User: How does a small protein grip a mostly greasy surface that is interrupted by polar side chains and exposed backbone? That is the problem at this site on a phospholipid N-methyltransferase from Actinomycetes, and the starting point is a 63-residue minibinder.

Target: MSFLLEFVRAPLLVGAVAPSSSALARVATTVVPRTGAPVVVELGPGNGSFTGAIQQRLAGRGRHIAVELNQRFAERLRGLHPGVDVANVDAADLGTVLTDRGLDTADVIVSGLPWAAFSTGRQLAVLSGVVAALPPHGVFTTFAYVHARWAGPARRLLDSLHVHFDEVVVGRTVWANLPPALVYHCRRPNERG

Starting binder: DDEFILKYLYKLFFILVKKFDEDELIKLEKFWKELDWDEIDDPLDYEVEEFAEKFIKKFKKWQ

In silico complex, binder last:
């Protein structure tokens, strides 16, 4: 089945597909430091496209905690990436994931979550947990499909990012991804929200 | 702007879907993913019809 045919027929349904390109993964994970021992949280890793890129950047340093709701995906990730600490829980429970591990914050949070498919309440719950988990110098990245960005849920997410972060940078379109996507880079979490 | 890029993508994909059958579209999608997008001009530097023509020429040579 051709992706382009599906896109023309129902473009917003296509926007719920998990990202799978290495190009998008590289852009989404550039914020992972190449030095030190950072704590990196990955939300919604799915098939592990971003997981591999995070592992390559960490190169054995720090900690990589992946929060994955789907039990089968979580089990596969553990097998493929023994260095990743996989928590099989809802992303809304990020605070508990961290405290169970003796952590208050993460230096970087990378999201592969399908925010456009979330209700307003679910977006707020997960995003509040993300903001609470970041120190002042923390960084949050998440992707968006370019074709779906005008839709209500996607616009609500971007508006919420601007409310919660003093810096929100919209990255360049990653044309190599199909559908094309981009990454929001969010810094300086604030107390509003 | 988000609406401009959405309209651009719709037009581009619609041109491709009208020109090729499903078997060719699957090959085109593989070509899309293999293309070195850093080595070509930004699609948005062109009118969509112009970019589509350039892209189709590259695809036909790739086949």
């Amino acid at each position: 089945m051709s992706f382009l045919l599906e896109f023309v027929r129902a473009p917003l349904l296509v926007g719920a597909v998990a990202p799978s390109s290495s190009a998008l993964a590289r852009v989404a994970t550039t914020v992972v430091p190449r030095t030190g021992a950072p704590v990196v949280v990955e939300l919604g890793p799915g098939n592990g496209s971003f997981t591999g890129a995070i592992q390559q950047r960490l190169a054995g340093r720090g900690r990589h905690i992946a929060v994955e709701l789907n039990q089968r995906f979580a089990e596969r990730l553990r097998g493929l990436h023994p260095g990743v600490d996989v928590a099989n829980v809802d992303a809304a429970d990020l605070g508990t994931v961290l405290t169970d591990r003796g952590l208050d914050t993460a230096d970087v949070i990378v999201s592969g979550l399908p925010w456009a498919a979330f209700s307003t309440g679910r977006q707020l719950a997960v995003l509040s947990g993300v903001v609470a988990a970041l120190p002042p110098h923390g960084v949050f990245t998440t992707f968006a499909y370019v074709h779906a960005r005008w839709a209500g849920p996607a616009r609500r997410l971007l508006d919420s990012l601007h409310v919660h972060f003093d810096e929100v940078v919209v990255g360049r379109t990653v044309w190599a991804n199909l559908p094309p996507a981009l990454v929001y880079h969010c810094r300086r979490p604030n107390e509003r929200g | 702007d988000d609406e401009f890029i959405l309209k651009y993508l719709y037009k581009l994909f619609f041109i491709l879907v009208k020109k090729f059958d499903e078997d060719e579209l699957i090959k085109l999608e593989k070509f899309w993913k293999e293309l070195d997008w850093d080595e070509i001009d930004d699609p948005l530097d062109y009118e969509v019809e112009e970019f589509a023509e350039k892209f189709i020429k590259k695809f036909k040579k790739w086949q």

Advisor: The site joins the target's N-terminal segment, including Ser2, Leu4, Leu5, Phe7 and Val8, to patches around its Trp150 and Trp175. The binder covers these with two helices and a loop. All structures and outcomes here are computed, and none has been checked by experiment. Each variant is compared with the parent, the best design up to that point.

User: What happens with L28F+E29H, in the binder's second helix?

Advisor: This variant scores far below the parent. Binder Glu29 hydrogen-bonds to the target's Ser2 and to the backbone of its Phe3 and Leu4, while binder Leu28 only grazes target Leu4. The variant cannot be placed reliably, so its contacts are unknown. A carboxylate suits the free backbone NH groups at the start of a helix, and histidine may be a poor substitute, but either swap could be responsible.

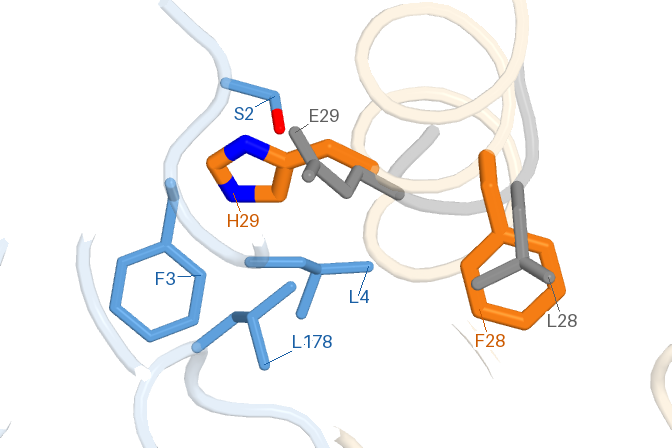
E29H and L28F near target Ser2, Phe3, Leu4 and Leu178, with old side chains gray, new ones orange and target residues blue. Dashes in these pictures mark polar contacts in a single prediction; some don't hold up in repeat predictions, and the text doesn't count them.

User: And V17S+E22R?

Advisor: The modelled interaction is about as strong as before, and the parent stays. Val17, in the binder's first helix, rests against target Leu4, Leu5 and Val8, and Glu22, in its second, hydrogen-bonds to the backbone of target Ser2. Both replacements merely brush the target, and binder Ile26 also loses touch with that serine. The contacts do not explain why these losses cost so little.

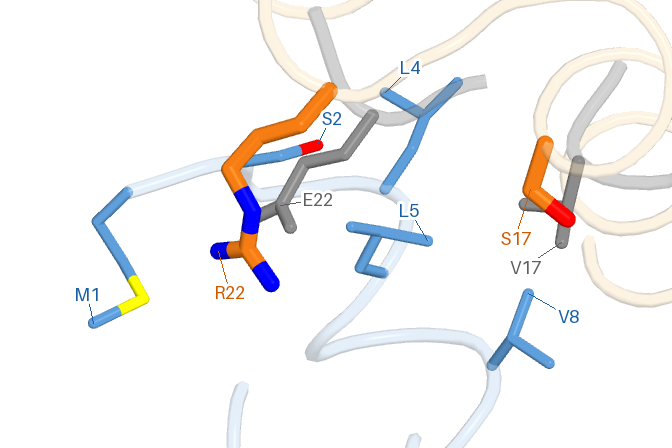
V17S and E22R beside target Met1, Ser2, Leu4, Leu5 and Val8.

User: What does L25W+W37F do?

Advisor: It is predicted to destabilize the complex severely. In the parent, second-helix Leu25 lies against target Leu5, and the loop residue Trp37 covers target Trp175 and Ala176. No dependable arrangement emerges for the variant. An indole may be too bulky for the leucine's place, though this pair alone cannot separate the swaps.

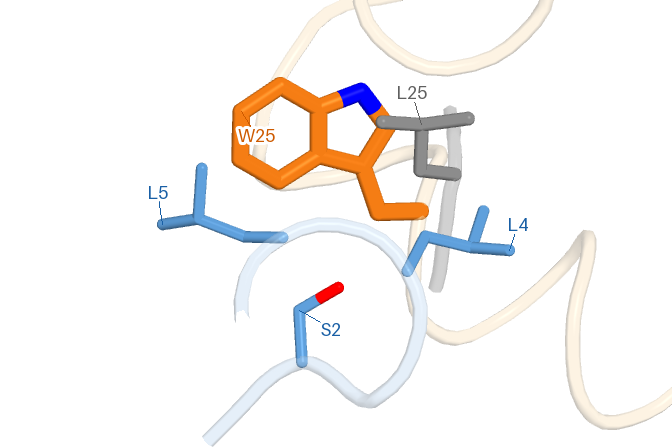
L25W with target Ser2, Leu4 and Leu5.

User: How about W37F alone?

Advisor: It is predicted to bind worse. Phenylalanine still meets target Trp175 and Ala176, but its smaller ring probably covers them less fully. Contacts also shift elsewhere, and binder Glu22 loses its backbone hydrogen bond. The drop is smaller than for the pair, suggesting that L25W adds harm of its own there.

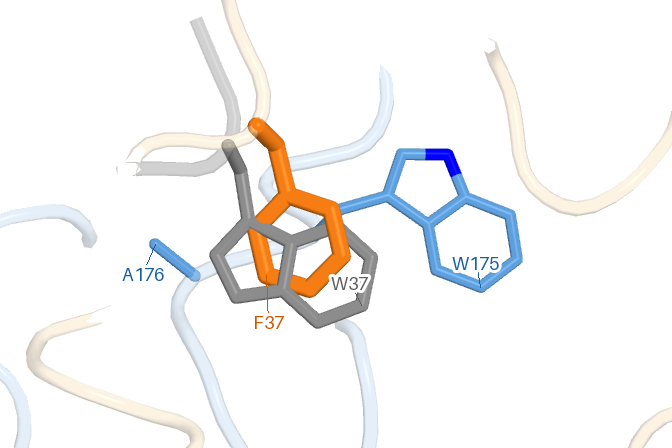
W37F next to target Trp175 and Ala176.

User: What about E3L, early in the first helix?

Advisor: The modelled interface improves, and this variant becomes the parent. Binder Glu3 leans on target Trp150, whereas the leucine has no consistent target contact in this model, so the contacts do not account for the gain. Leucine may favor the helix, or removing a charge from an acidic stretch may ease repulsion.

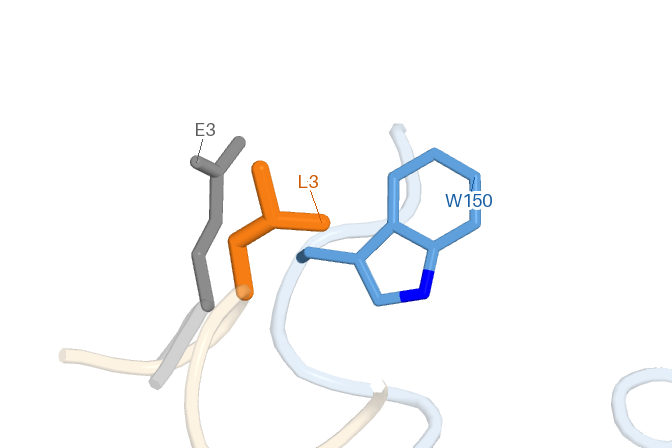
E3L and target Trp150.

User: With Leu3 carried forward, what does D42P do?

Advisor: It scores about level with the parent and is not kept. Asp42, in the binder's loop, only skims target Trp175, and proline makes no lasting contact. Binder Glu22 picks up target Met1, with no evident benefit. This peripheral position seems to tolerate a stiffer, uncharged residue.

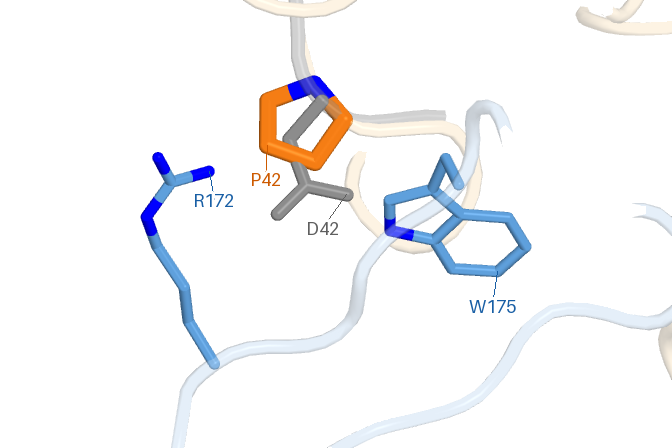
D42P near target Arg172 and Trp175.

User: How does F13L+L25Y fare?

Advisor: The modelled interaction gets much weaker. Phe13, in the binder's first helix, bridges two parts of the target, touching Leu4 and Phe7 on one side and Leu178 on the other. Binder Leu25 sits against target Ser2 and Leu5. The variant has no trustworthy placement. Shrinking one side chain could leave a hollow while enlarging the other causes crowding, but their shares are unknown.

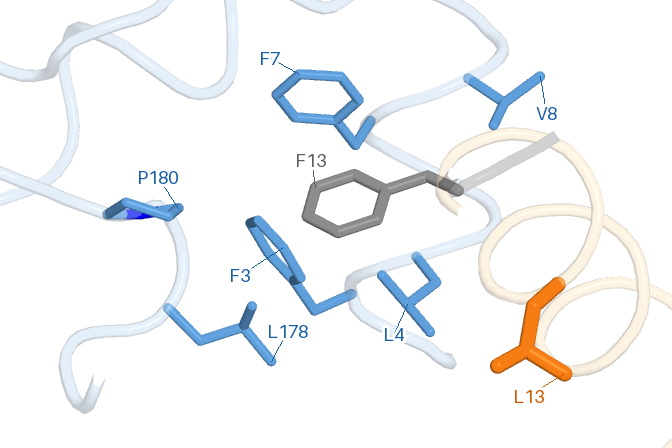
F13L, laid onto the parent's pose, among target Phe3, Leu4, Phe7, Val8, Leu178 and Pro180.

User: And F13M+E29L?

Advisor: This pair is predicted to bind far worse. Its position on the target is too uncertain for new contacts to be read. Chemically, leucine's side chain cannot reproduce the hydrogen bonds of binder Glu29, and methionine lacks the broad ring that binder Phe13 sets between the target's hydrophobic residues.

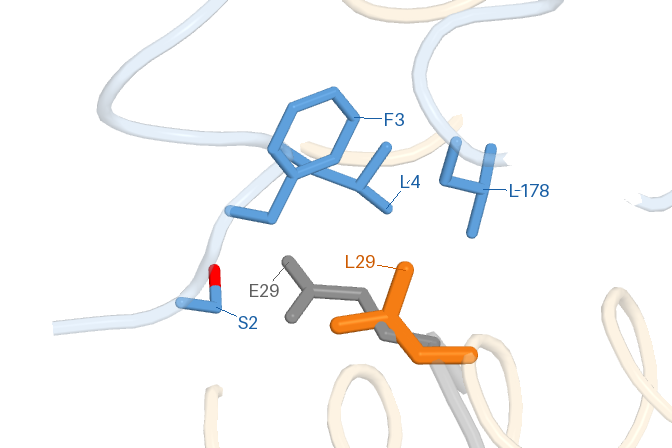
E29L with target Ser2, Phe3, Leu4 and Leu178.

User: What does F13M do by itself?

Advisor: The modelled interface deteriorates. Methionine keeps target Leu4 and Phe7 but no longer reaches Leu178, and binder Leu9 trades target Trp175 for Phe7 and Val146. A flexible chain seems to bridge this space less well than a flat ring. The loss is milder than with F13M+E29L, which points to a further cost from replacing Glu29.

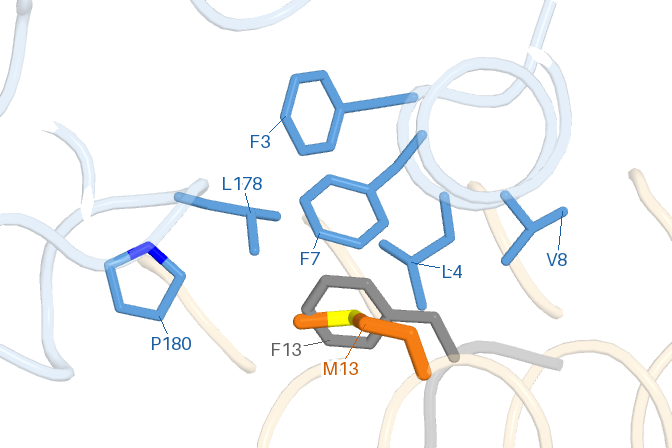
F13M amid target Phe3, Leu4, Phe7, Val8, Leu178 and Pro180.

User: What about P43M, in the loop?

Advisor: It scores below the parent. Both proline and methionine touch target Trp175, but distant contacts rearrange, with binder Tyr10 leaving target Val8 and binder Val17 leaving target Leu5. Proline restricts the backbone, so it may hold the loop in a useful shape that methionine cannot maintain.

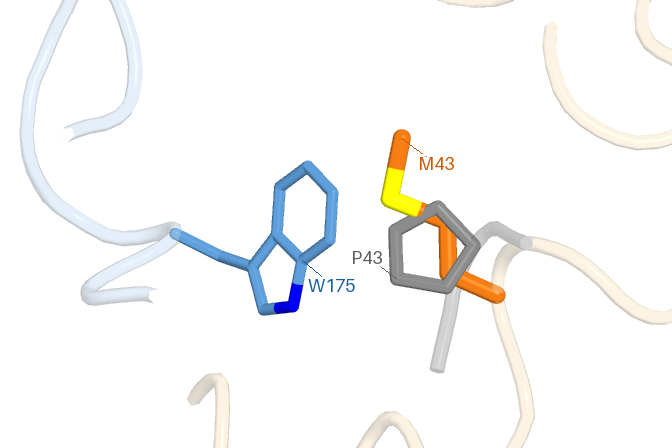
P43M beside target Trp175.

User: How does D2Q+E29M turn out?

Advisor: Predicted binding is much worse. Binder Asp2, at the start of the first helix, forms a salt bridge with target Arg149; glutamine gives this up and makes a backbone hydrogen bond with target Trp150. Binder Met29 still touches target Ser2, Phe3, Leu4 and Leu178, but without glutamate's hydrogen bonds. Packing apparently cannot replace the lost polar pairings, although neither swap is isolated.

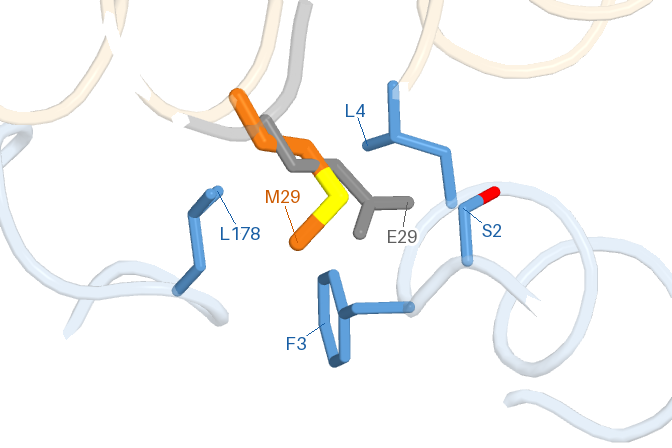
E29M against target Ser2, Phe3, Leu4 and Leu178.

User: And the single swap E29R?

Advisor: The modelled interface deteriorates sharply. Arginine retains only a contact with target Phe3, the hydrogen bonds disappear, and binder Glu22 and Leu25 lose target Leu5. This isolates position 29. Glutamate likely caps the target's N-terminal helix, accepting hydrogen bonds where the backbone carries partial positive charge. Arginine is a positively charged donor, ill suited to that role, and the same reading fits the variants containing histidine, leucine and methionine here.

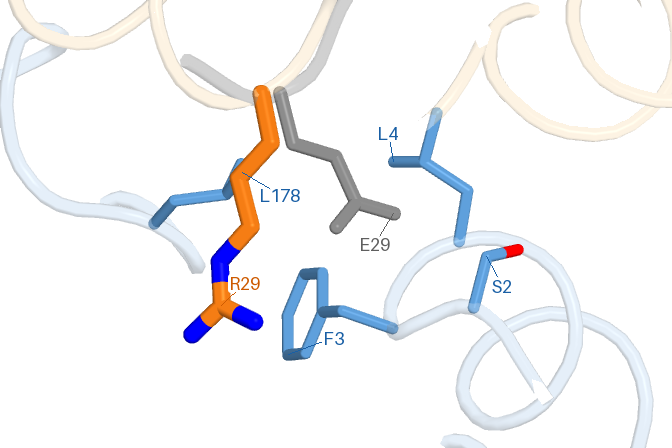
E29R near target Ser2, Phe3, Leu4 and Leu178.

User: What does V17F do?

Advisor: It scores far below the parent. Valine nestles among target Leu4, Leu5 and Val8, whereas phenylalanine misses Leu4, and binder Tyr10 shifts from target Val8 to Phe7. Since serine is tolerated here alongside E22R, excess bulk is a likelier cause than the missing contact itself.

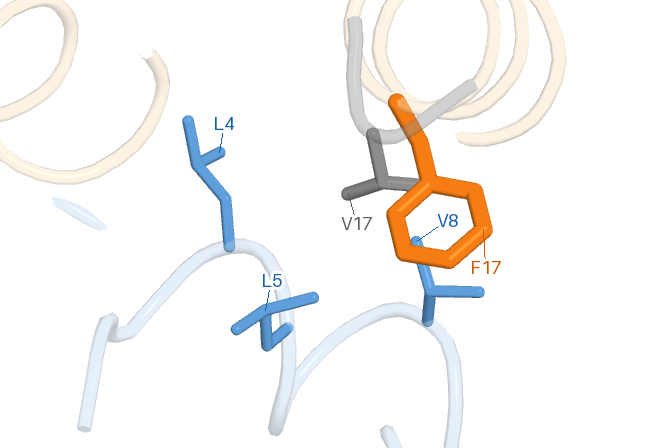
V17F with target Leu4, Leu5 and Val8.

User: How about F13Y+L16V?

Advisor: Together they are predicted to destabilize the complex greatly. Tyrosine keeps phenylalanine's target partners, Leu4, Phe7 and Leu178, while shortening binder Leu16, in the first helix, leaves it scarcely reaching target Leu4. Placing a hydroxyl in greasy surroundings could be costly, and valine is a poorer helix former than leucine. The modest contact changes do not settle which matters more.

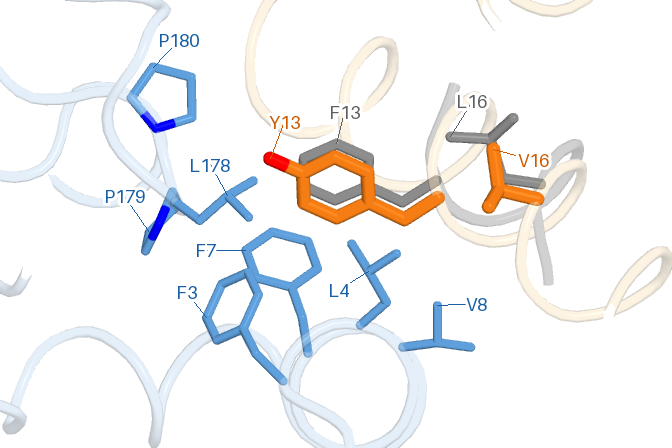
F13Y and L16V among target residues including Leu4, Phe7 and Leu178.

User: What happens with L6F+I40V?

Advisor: The modelled interaction gets stronger, and both swaps join Leu3 in the new parent. Leu6, in the binder's first helix, contacts target His147 and Trp150; phenylalanine keeps both and extends to target Pro11, which binder Tyr10 now touches too. Aromatic faces pack well against such rings. Loop position 40 has no persistent target contact before or after, so L6F is the more plausible contributor, though the swaps are not separated.

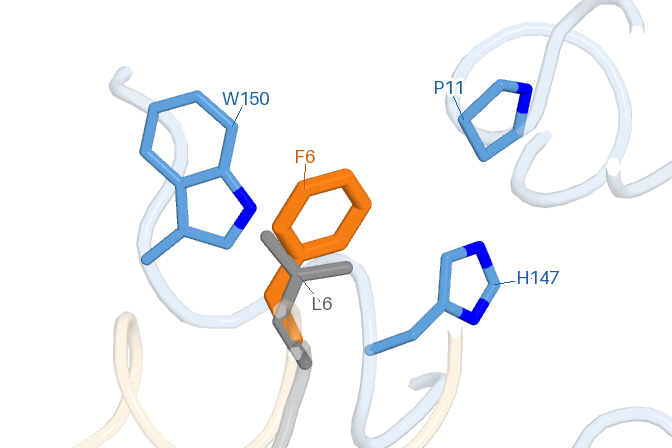
L6F beside target Pro11, His147 and Trp150.

User: On that parent, what does D2W do?

Advisor: It is predicted to bind worse. Tryptophan lies against target Arg149 and Trp150, as aspartate does, but cannot form the salt bridge, and binder Ile5 loses target Val146. Complementary charge seems to be worth more here than added surface.

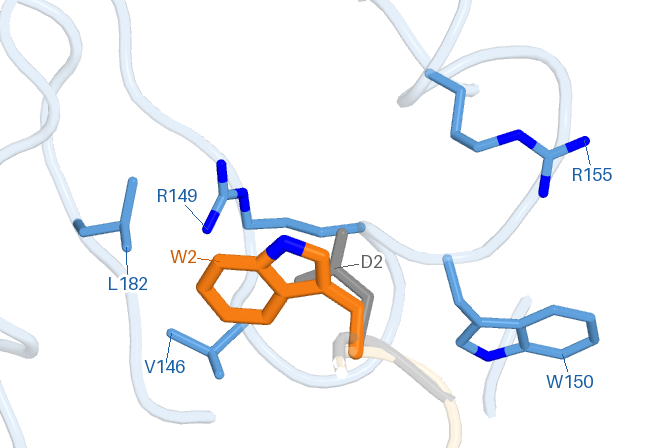
D2W with target Val146, Arg149, Trp150, Arg155 and Leu182.

User: And D2Y+F6N?

Advisor: The modelled interaction weakens greatly. Tyrosine keeps the packing at binder position 2 but forfeits the salt bridge to target Arg149. Asparagine hydrogen-bonds to the backbone of target His147 yet loses target Pro11, and binder Tyr10 loses its hydrogen bond to the backbone of target Val8. The new polar contact apparently cannot offset these losses, and both swaps may contribute.

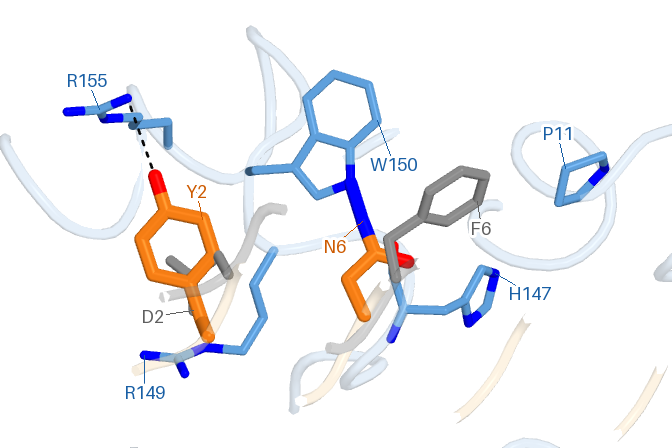
D2Y and F6N near target Pro11, His147, Arg149, Trp150 and Arg155.

User: Which design comes out best overall?

Advisor: The one carrying E3L+L6F+I40V. It scores far above the starting binder, and its interface is predicted with confidence. In this model, binder Leu3 does rest against target Trp150.

Final binder: DDLFIFKYLYKLFFILVKKFDEDELIKLEKFWKELDWDEVDDPLDYEVEEFAEKFIKKFKKWQ

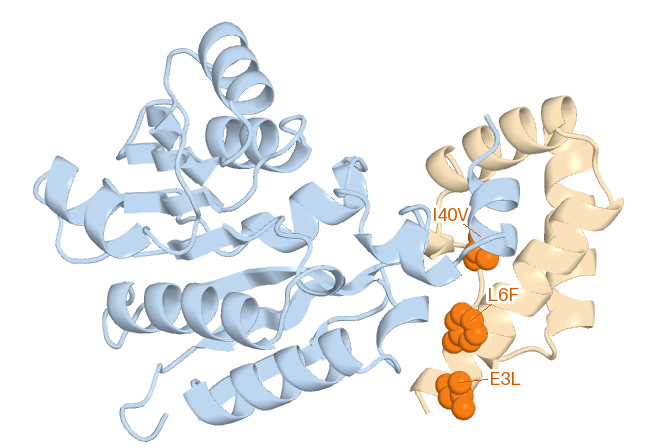
The whole final complex, with the target pale blue, the binder pale orange and the side chains from E3L, L6F and I40V as orange spheres.

User: So what does this target want from a binder?

Advisor: The predictions favor a closely fitted hydrophobic face with well-placed acidic residues. The clearest preference is for binder Glu29, hydrogen-bonding to target Ser2 and the backbone of Phe3 and Leu4; every variant replacing it scores far lower. Binder Asp2 is also favored, opposite target Arg149.

Between them, the models prefer binder Phe13 spanning target Leu4, Phe7 and Leu178, a small residue such as valine at binder position 17, and probably phenylalanine at position 6, against target Pro11, His147 and Trp150. In the binder's loop, they favor Trp37 and Pro43 around target Trp175.

They disfavor removing either of those acids, enlarging position 17, making position 13 or 43 more flexible, and shrinking Trp37. Large aromatics at position 25 also look unfavorable, though that evidence comes only from paired swaps. Binder positions 3, 22, 40 and 42 appear to leave more room for change.